# Fitting an antibody Fv to a loop and strand surface of dihydrolipoamide acyltransferase

How do you grip a loop that offers so little side chain to hold? This site on dihydrolipoamide acyltransferase from Actinomycetes centres on a run of lysine, threonine, glycine, valine and serine, flanked by strands and other loops. Hydrophobic area is modest, and any polar group that a binder pulls out of water needs a replacement partner.

Target sequence: MSENVEAIRIPKTGVSVTEGAITEWLVSDGDTVEAGAPIYVLGTDKVENEIDAPVGGRIRVLVEADADEAHPVGTLIAEIIQG

Starting Fv sequence: VH: EVQLVESGGGLVQPGGSLRLSCAASGFTFSKFLMNWVRQAPGKGLEWVGEIGIEYFGGTTHYAESVKGRFTISRDDSKNSLYLQMNSLKTEDTAVYYCARSNDYEDAGITPGYLLSPWGQGTTVTVSS VL: DIVMTQTPLSLSVTPGQPASISCKSSQSLLFDGGYSALNWVLQKPGQSPQRLIYEASNRDSGVPDRFSGSGSGTDFTLKISRVEAEDVGVYYCMQILSLLTFGQGTKLEIK

Predicted starting complex, target first:
């Protein structure tokens, strides 16, 4: 079973942050990504930041980028499938 | 190994000032939000404040009980976190801990806000 | 501010018996991802605090399975199925939804 799936969720980037938007995906659904490579841009309050892949593998994008649609912290937005 | 070591505690009179330091090692300090938490003698834990990473603007947040008197800063070139405490009151007497928060460049971090590890603490006594 | 209320504030337990600690928040800690923004922290005598449970129910690495966390929303429980001497200390719940707030702590002693 090659079910090493790494969940990618909207992170809690500070004590006051409860949601974030995906302003841009830097990879496409189905791409192979390397650990440490930037995969999307996170928008919170007034700051945008690139978020890196925690592991290498094939990314499955589950939520479309939309700078005007914030998602609660913890929302599953992608998976990286290893193996 | 990840380590946090606080220093700079001591005896100080009410109205005085003190600066605490937290030396970090074993991780990329500049990628982590950092927190101060304190514990008065025989009492529970009280969050003091947080400082963000430079990439996110280095913003600070404080508990209401210390706002306007305490200032958190960091020096990423020295892997160090600081707490400047001014206008000290007897109720500020506590053991002060630094604690590491999330590396949110790591998209695999669970959505929970994690305080791990904690340092060993440094004691501040505010007394006449 | 989110207020965290623990009960009881003190427990004295015969070794081998269960223990239960309640933590209630003044507002819901539930994120849309279906997890709760609640951690449990243990401070053993003379030691720094250490994380025990995260996201209400997940044990940290090295935490024995006799510890279990449950609940969601506003009501949370930490259970120890069989208390051992090494479990003595003060247990805190901590909300992480908005700012950080600890419960008052529950001191666990062996009788």
């Amino acid at each position: 079973m090659s079910e090493n799936v790494e969940a990618i969720r909207i992170p809690k980037t500070g004590v006051s942050v409860t949601e974030g938007a995906i302003t841009e995906w830097l990879v496409s659904d189905g791409d192979t990504v390397e650990a440490g490579a930037p995969i999307y841009v996170l928008g919170t309050d007034k700051v945008e930041n690139e978020i890196d892949a925690p592991v290498g593998g094939r990314i499955r994008v589950l939520v479309e980028a939309d700078a005007d649609e914030a998602h609660p912290v913890g929302t599953l937005i992608a998976e990286i499938i290893q193996g | 190994e990840v380590q946090l070591v606080e220093s700079g505690g001591g005896l100080v009179q009410p109205g005085g000032s003190l600066r605490l330091s937290c030396a970090a090692s074993g991780f990329t300090f500049s990628k982590f939000l950092m927190n101060w938490v304190r514990q008065a003698p025989g009492k529970g834990l009280e969050w003091v404040g947080e400082i963000g990473i430079e990439y996110f603007g280095g913003t600070t947040h404080y508990a209401e009980s210390v706002k306007g008197r305490f200032t958190i800063s960091r020096d990423d070139s020295k892997n160090s976190l600081y707490l400047q405490m001014n206008s000290l009151k007897t109720e500020d007497t506590a053991v002060y801990y630094c604690a590491r928060s999330n590396d949110y460049e790591d998209a695999g971090i669970t959505p929970g806000y994690l305080l791990s590890p904690w340092g060993q603490g440094t004691t501040v006594t505010v007394s006449s | 501010d989110i207020v965290m209320t623990q009960t009881p504030l003190s427990l004295s337990v015969t070794p081998g018996q269960p223990a239960s600690i309640s933590c209630k928040s003044s507002q819901s800690l539930l994120f849309d991802g279906g997890y709760s923004a609640l951690n449990w922290v243990l401070q053993k005598p003379g030691q720094s605090p250490q994380r025990l449970i995260y996201e209400a129910s997940n044990r940290d690495s090295g935490v024995p399975d006799r510890f279990s966390g449950s609940g969601s929303g506003t009501d949370f429980t930490l259970k120890i199925s069989r208390v051992e001497a090494e479990d003595v200390g003060v247990y805190y719940c901590m909300q992480i939804l908005s700012l950080l707030t600890f419960g008052q702590g529950t001191k666990l002693e062996i009788k």

All structures and binding outcomes here come from computation, and none has been measured. Numbering is sequential along each chain and follows no antibody scheme. Each round mutates the parent, meaning the best design so far, and only a predicted improvement replaces it.

## Round 1: D to Y at VL position 32

VL D32, in CDR-L1, rests against target P72. Tyrosine is predicted to render the binder neither more nor less potent, so aspartate stays. The variant cannot be placed reliably on the target, which leaves the ring's contacts unknown.

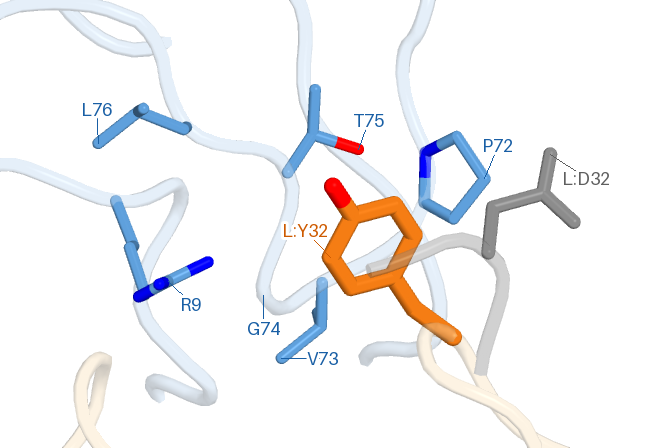
D to Y at VL position 32, with the old side chain in gray, the new one in orange, and target R9 and P72 through L76 in blue. Dashes in these pictures mark polar contacts in a single prediction; some don't hold up in repeat predictions, and the text doesn't count them.

## Round 2: I to L at VL position 96

VL I96, in CDR-L3, hydrogen bonds to target K12 through its backbone. Against the parent, leucine keeps predicted affinity about at baseline and is not adopted. The binding geometry is uncertain, though a swap between isomers plausibly matters little to a main-chain contact.

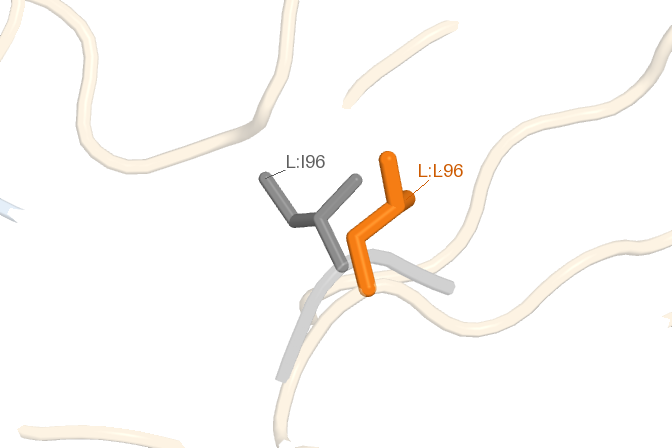
I to L at VL position 96, with no target residue near enough to draw.

## Round 3: Y to F at VH position 113

VH Y113, in CDR-H3, lies against target K12, G14 and V15. The calculations indicate that removing its hydroxyl is roughly neutral toward complex formation, so the parent stands. VH F113 makes no lasting target contact, while VH E50 picks up target G14. The hydroxyl appears dispensable.

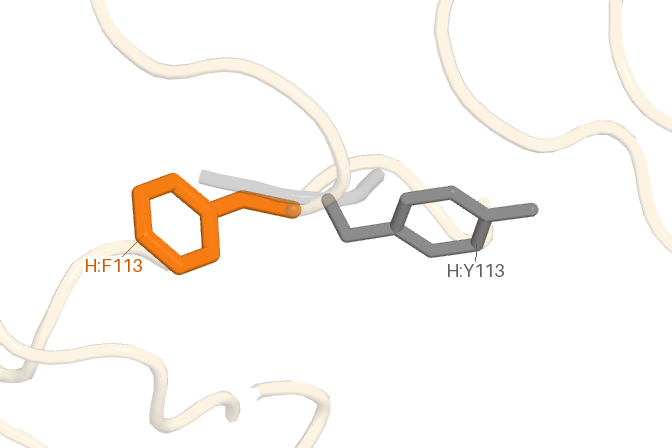
Y to F at VH position 113, with the old binder overlaid on the new pose and no target residue in drawing range.

## Round 4: D to G at VL position 32

This mutation removes the side chain of VL D32, the residue touching target P72. Once glycine is in the sequence, affinity is expected to be higher, and the variant becomes the parent.

VL G32 forms a backbone-to-backbone hydrogen bond with target V73, while VH Y55 loses contact with target N49. Glycine allows backbone angles that other residues resist, which may let CDR-L1 bring its main chain up to the target's.

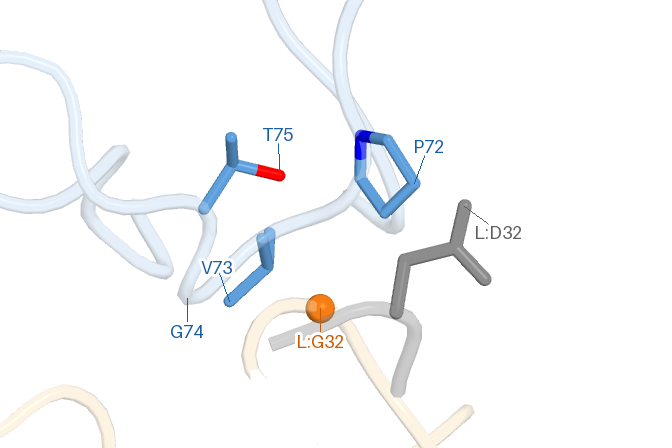
D to G at VL position 32, beside target P72, V73, G74 and T75.

## Round 5: E to Y at VH position 50

VH E50, in CDR-H2, touches target G14 and V15 and hydrogen bonds to the V15 backbone. Tyrosine is predicted to render the binder far less potent and is dropped. No dependable pose emerges, but a carboxylate suits an exposed backbone NH, and a bulky phenol probably cannot reproduce that pairing.

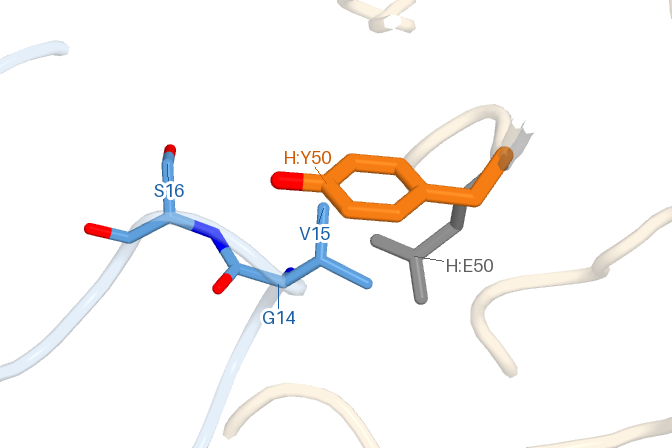
E to Y at VH position 50, overlaid on the earlier design's pose beside target G14, V15 and S16.

## Round 6: P to G at VH position 111

In the current parent, VH P111 of CDR-H3 contacts target R9. Glycine keeps modelled affinity near baseline, so proline remains. VH G111 has no consistent target contact, suggesting that neither the proline's packing nor its rigidity contributes much on balance.

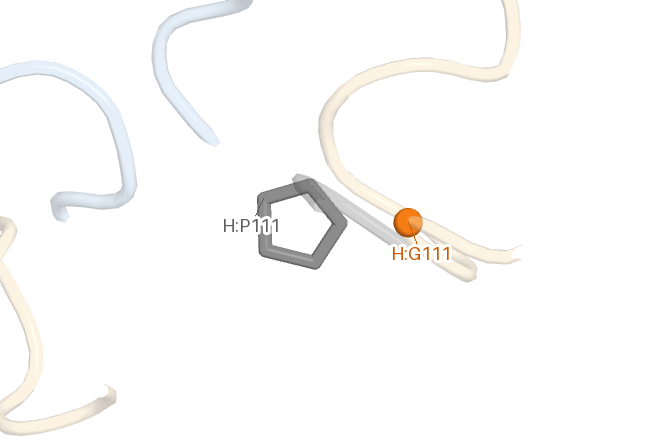
P to G at VH position 111, with the old binder overlaid on the new pose and no target residue close enough to show.

## Round 7: Y to N at VH position 113

A small amide replaces the ring of VH Y113, which meets target K12, G14 and V15. The calculations indicate that this disfavors complex formation, and it is set aside.

VH N113 holds no steady contact, although VH Y55 now reaches target E50. Phenylalanine also loses the contacts at position 113, yet without penalty, so contacts alone do not explain the difference. An aromatic ring may help support the shape of CDR-H3.

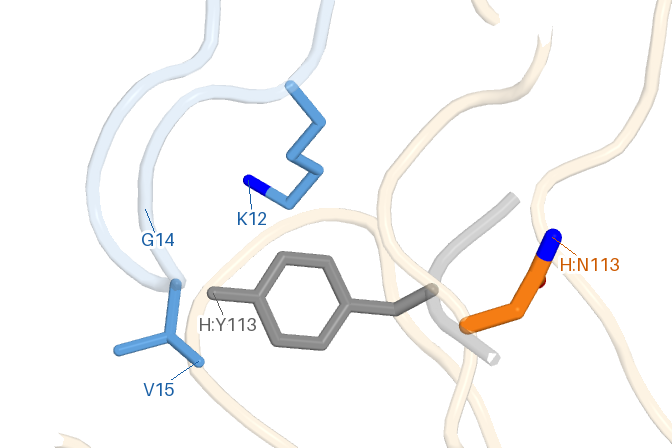
Y to N at VH position 113, with target K12, G14 and V15.

## Round 8: G to S at VL position 32 and L to D at VL position 97

Both old residues hydrogen bond through their backbones, VL G32 to target V73 and VL L97, in CDR-L3, to target K12. Once the two mutations are in, expected affinity is lower, and neither is kept.

The pose is too uncertain to interpret. Serine may restrict CDR-L1, or aspartate may be costly to remove from water, but the effects cannot be separated.

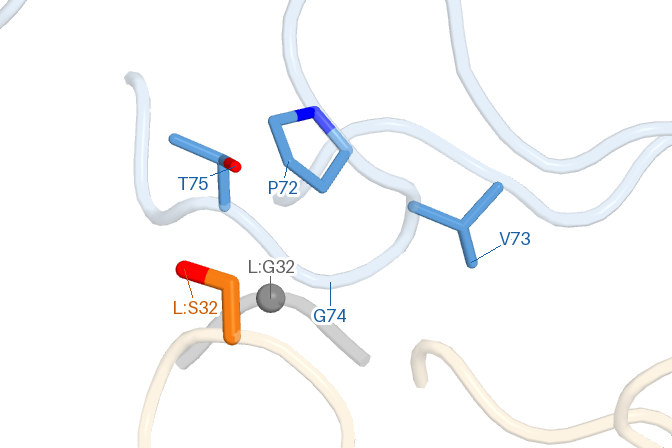
G to S at VL position 32, near target P72, V73, G74 and T75.

## Round 9: I to W at VH position 109

VH I109, in CDR-H3, sits against target P54. Tryptophan leaves predicted binding potency about the same and is not carried forward. The indole instead meets target R9, P11, V73 and G74. That broader reach may only compensate for leaving P54 and accommodating a large ring.

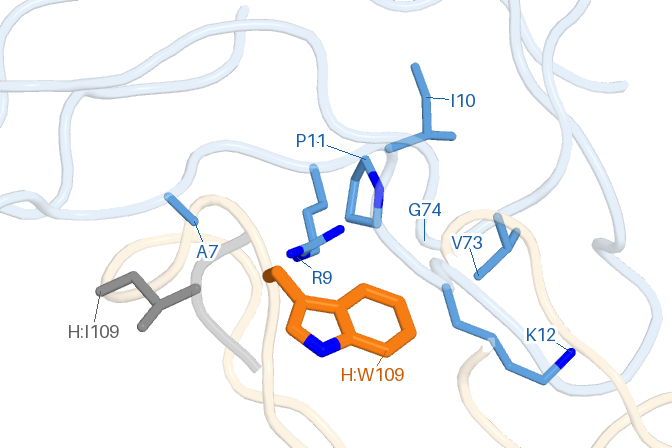
I to W at VH position 109, with target residues including R9, P11, V73 and G74.

## Round 10: L to Y at VL position 97

VL L97 engages target K12 through a backbone hydrogen bond. With the parent as the baseline, tyrosine raises predicted affinity and is carried forward.

VL Y97 preserves that bond and also leans on target T18. The likely benefit is that the longer, flat side chain adds packing without disturbing the main chain.

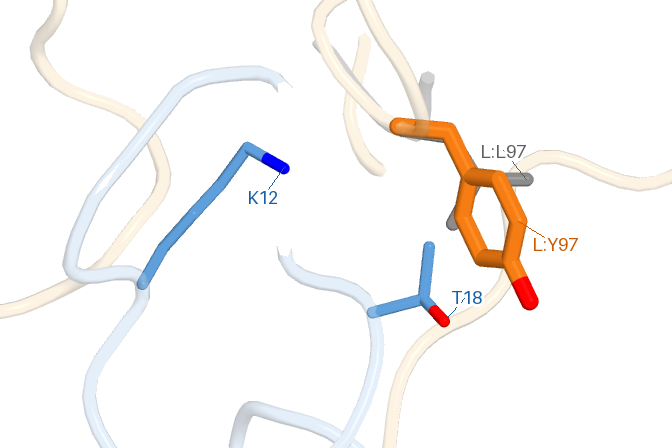
L to Y at VL position 97, with target K12 and T18.

## Round 11: S to T at VL position 98

VL S98, in CDR-L3, only grazes target K12, V15, S16 and T18. The calculations find threonine about neutral toward complex formation, so the parent is unchanged. VL T98 skims the same residues, and the backbone bond from VL I96 to target K12 disappears. An extra methyl group probably adds too little reach to matter.

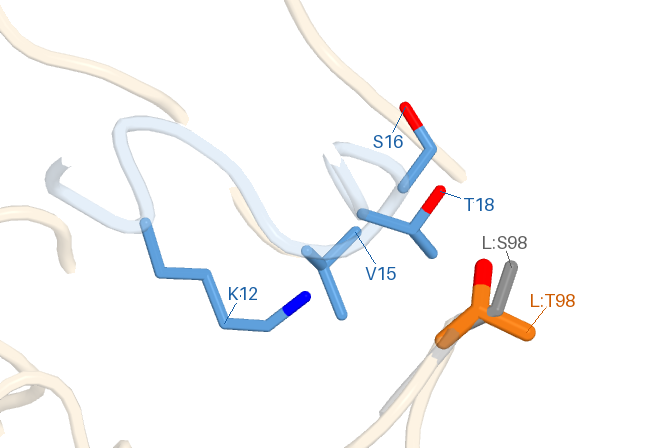
S to T at VL position 98, with target K12, V15, S16 and T18.

## Round 12: F to E at VH position 56

VH F56, in CDR-H2, lies on N49 in a target strand. With glutamate in its place, affinity is expected to be lower, so phenylalanine stays.

VH E56 touches target V47 and N49, and VH Y104 also gains contact with N49. Since contact persists, the cost may come from partly burying a charge with no positive partner, near acidic target E48 and E50.

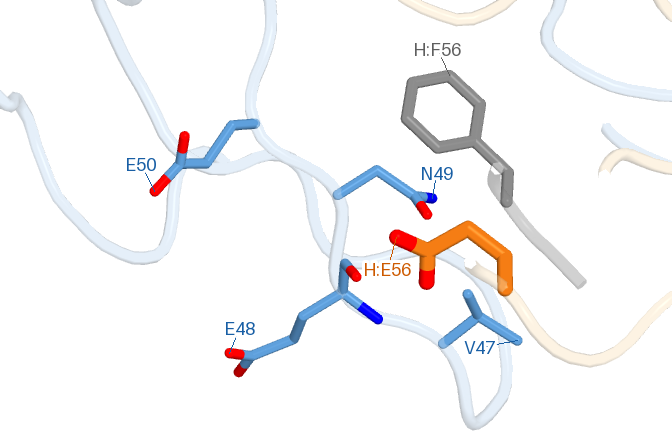
F to E at VH position 56, alongside target V47, E48, N49 and E50.

## Round 13: S to K at VL position 98 and L to Y at VL position 99

VL S98 brushes target K12, V15, S16 and T18. Its neighbor VL L99 contacts target S16 and shares a backbone-to-backbone hydrogen bond with target V15. Together, the mutations are predicted to render the binder more potent, and both enter the parent.

VL K98 lies against target S16 and T18. VL Y99 keeps the backbone bond and covers target V15 as well as S16, while VL I96 loses its bond to target K12. Fuller coverage of the loop probably explains the gain, though neither mutation can be credited alone.

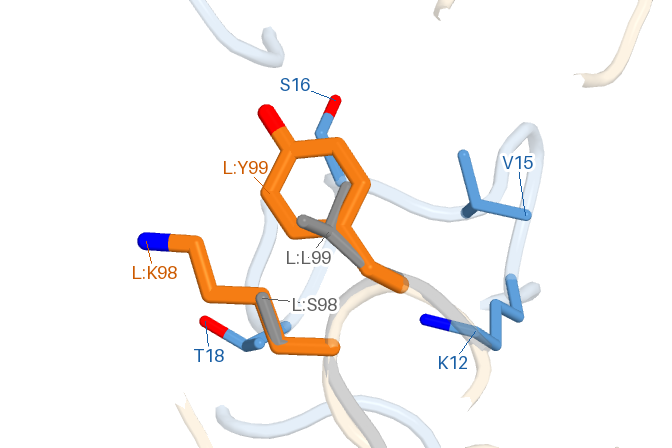
S to K at VL position 98 and L to Y at VL position 99, with target K12, V15, S16 and T18.

## Round 14: E to Y at VH position 50 and Y to L at VH position 104

VH E50 contacts target V15 and bonds to its backbone, while VH Y104, in CDR-H3, lightly skims target P11 and T13. Relative to the parent, the pair lowers computed affinity sharply and is discarded.

VH Y50 touches target G14 and V15 without the hydrogen bond, and VH L104 finds no stable partner on the target. Round 5 makes position 50 the likely main cause, although position 104 may contribute.

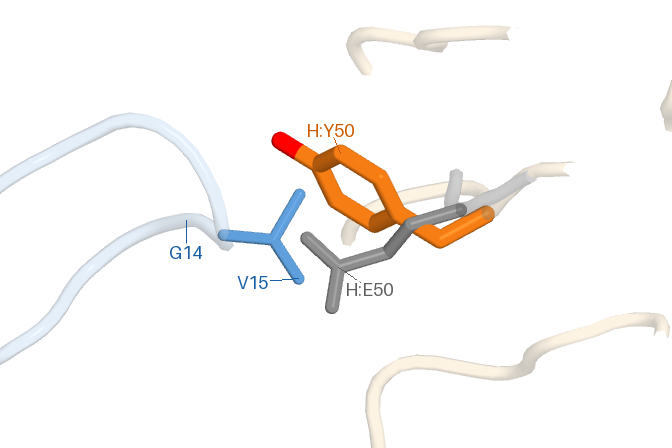
E to Y at VH position 50, next to target G14 and V15.

## Round 15: F to H at VH position 56 and Y to I at VL position 99

VH F56 meets target N49, and VL Y99 covers target V15 and S16 while bonding to the V15 backbone. The calculations indicate that these mutations strongly disfavor complex formation, so the parent stands.

VH H56 still touches target N49. VL I99 retains contact with target V15 but loses S16 and the backbone bond. VL K98 also leaves target S16, while VH E50 gains target G14. Beta-branched isoleucine may distort CDR-L3, but histidine's share of the loss is unknown.

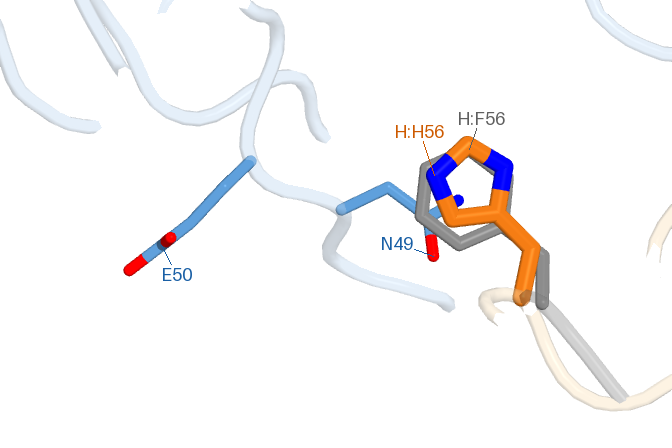
F to H at VH position 56, with target N49 and E50.

## Round 16: F to K at VH position 56 and G to S at VL position 32

VH F56 rests on target N49, and VL G32 bonds to the backbone of target V73. Once both are replaced, predicted affinity is far lower, and the pair is rejected.

The binder shifts on the target. VH K56 forms a salt bridge with target E48, bonds to the T44 backbone and touches D45, K46 and V47. VH L33 gains target K46 and V47, and VH E50 gains target G14. Meanwhile VL S32 has no persistent contact, and VH H61, VL Y97 and VL K98 lose their packing against target V15, T18 and S16, respectively. The new interactions seem to come at the expense of the central loop, though either mutation could be responsible.

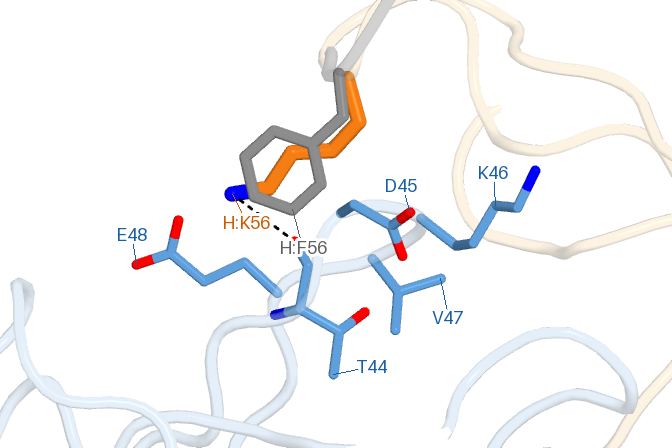
F to K at VH position 56, with the old binder overlaid on the new pose beside target T44 through E48.

## Round 17: D to W at VH position 106

VH D106, in CDR-H3, makes only glancing contact with target P54. Tryptophan is predicted to render the binder neither more nor less potent and is not retained. VH W106 settles against target I51 and D52, and the contacts do not reveal why this brings no gain.

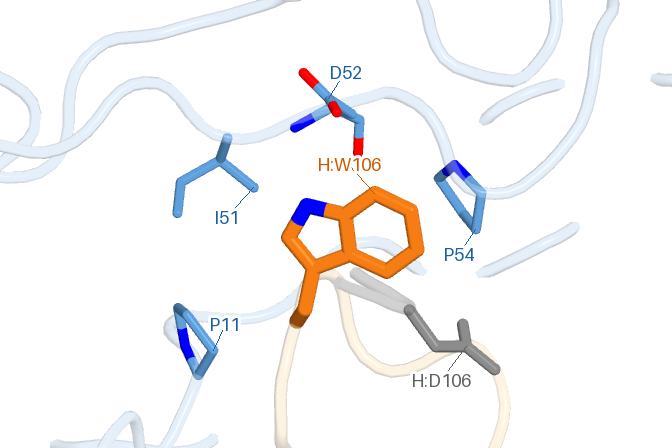
D to W at VH position 106, with target P11, I51, D52 and P54.

## The resulting design

The best design overall comes from round 13: VH: EVQLVESGGGLVQPGGSLRLSCAASGFTFSKFLMNWVRQAPGKGLEWVGEIGIEYFGGTTHYAESVKGRFTISRDDSKNSLYLQMNSLKTEDTAVYYCARSNDYEDAGITPGYLLSPWGQGTTVTVSS VL: DIVMTQTPLSLSVTPGQPASISCKSSQSLLFGGGYSALNWVLQKPGQSPQRLIYEASNRDSGVPDRFSGSGSGTDFTLKISRVEAEDVGVYYCMQIYKYLTFGQGTKLEIK

Its mutations all lie in VL: D to G at position 32, L to Y at position 97, S to K at position 98 and L to Y at position 99. It is predicted to bind far better than the start, with moderate confidence in the modelled interface.

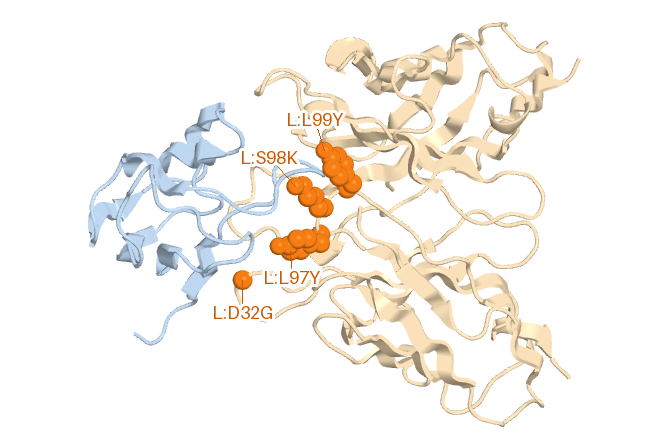
The whole final complex, with the target in pale blue, the binder in pale orange and side chains that differ from the start as orange spheres.

## What this target wants from a binder

The predictions favor hydrogen bonds involving the main chain, with side chains packed around them. Target V15 is the hub. Its backbone pairs with the VH E50 carboxylate and the VL Y99 backbone, while VH W47, VH H61 and VL L100 help enclose it.

In CDR-L3, the models prefer side chains long enough to cover target S16 and T18, namely tyrosine at VL 97 and the lysine and tyrosine pair at VL 98 and 99. Beside target V73, they prefer glycine at VL 32. They also favor keeping an aromatic ring at VH 113 and phenylalanine at VH 56.

The predictions argue against tyrosine at VH 50, glutamate at VH 56, asparagine at VH 113, and combinations that give up the backbone bonds to target V15 or V73. Tryptophan at VH 106 or 109 is tolerated, but its wider contact brings no predicted gain in affinity.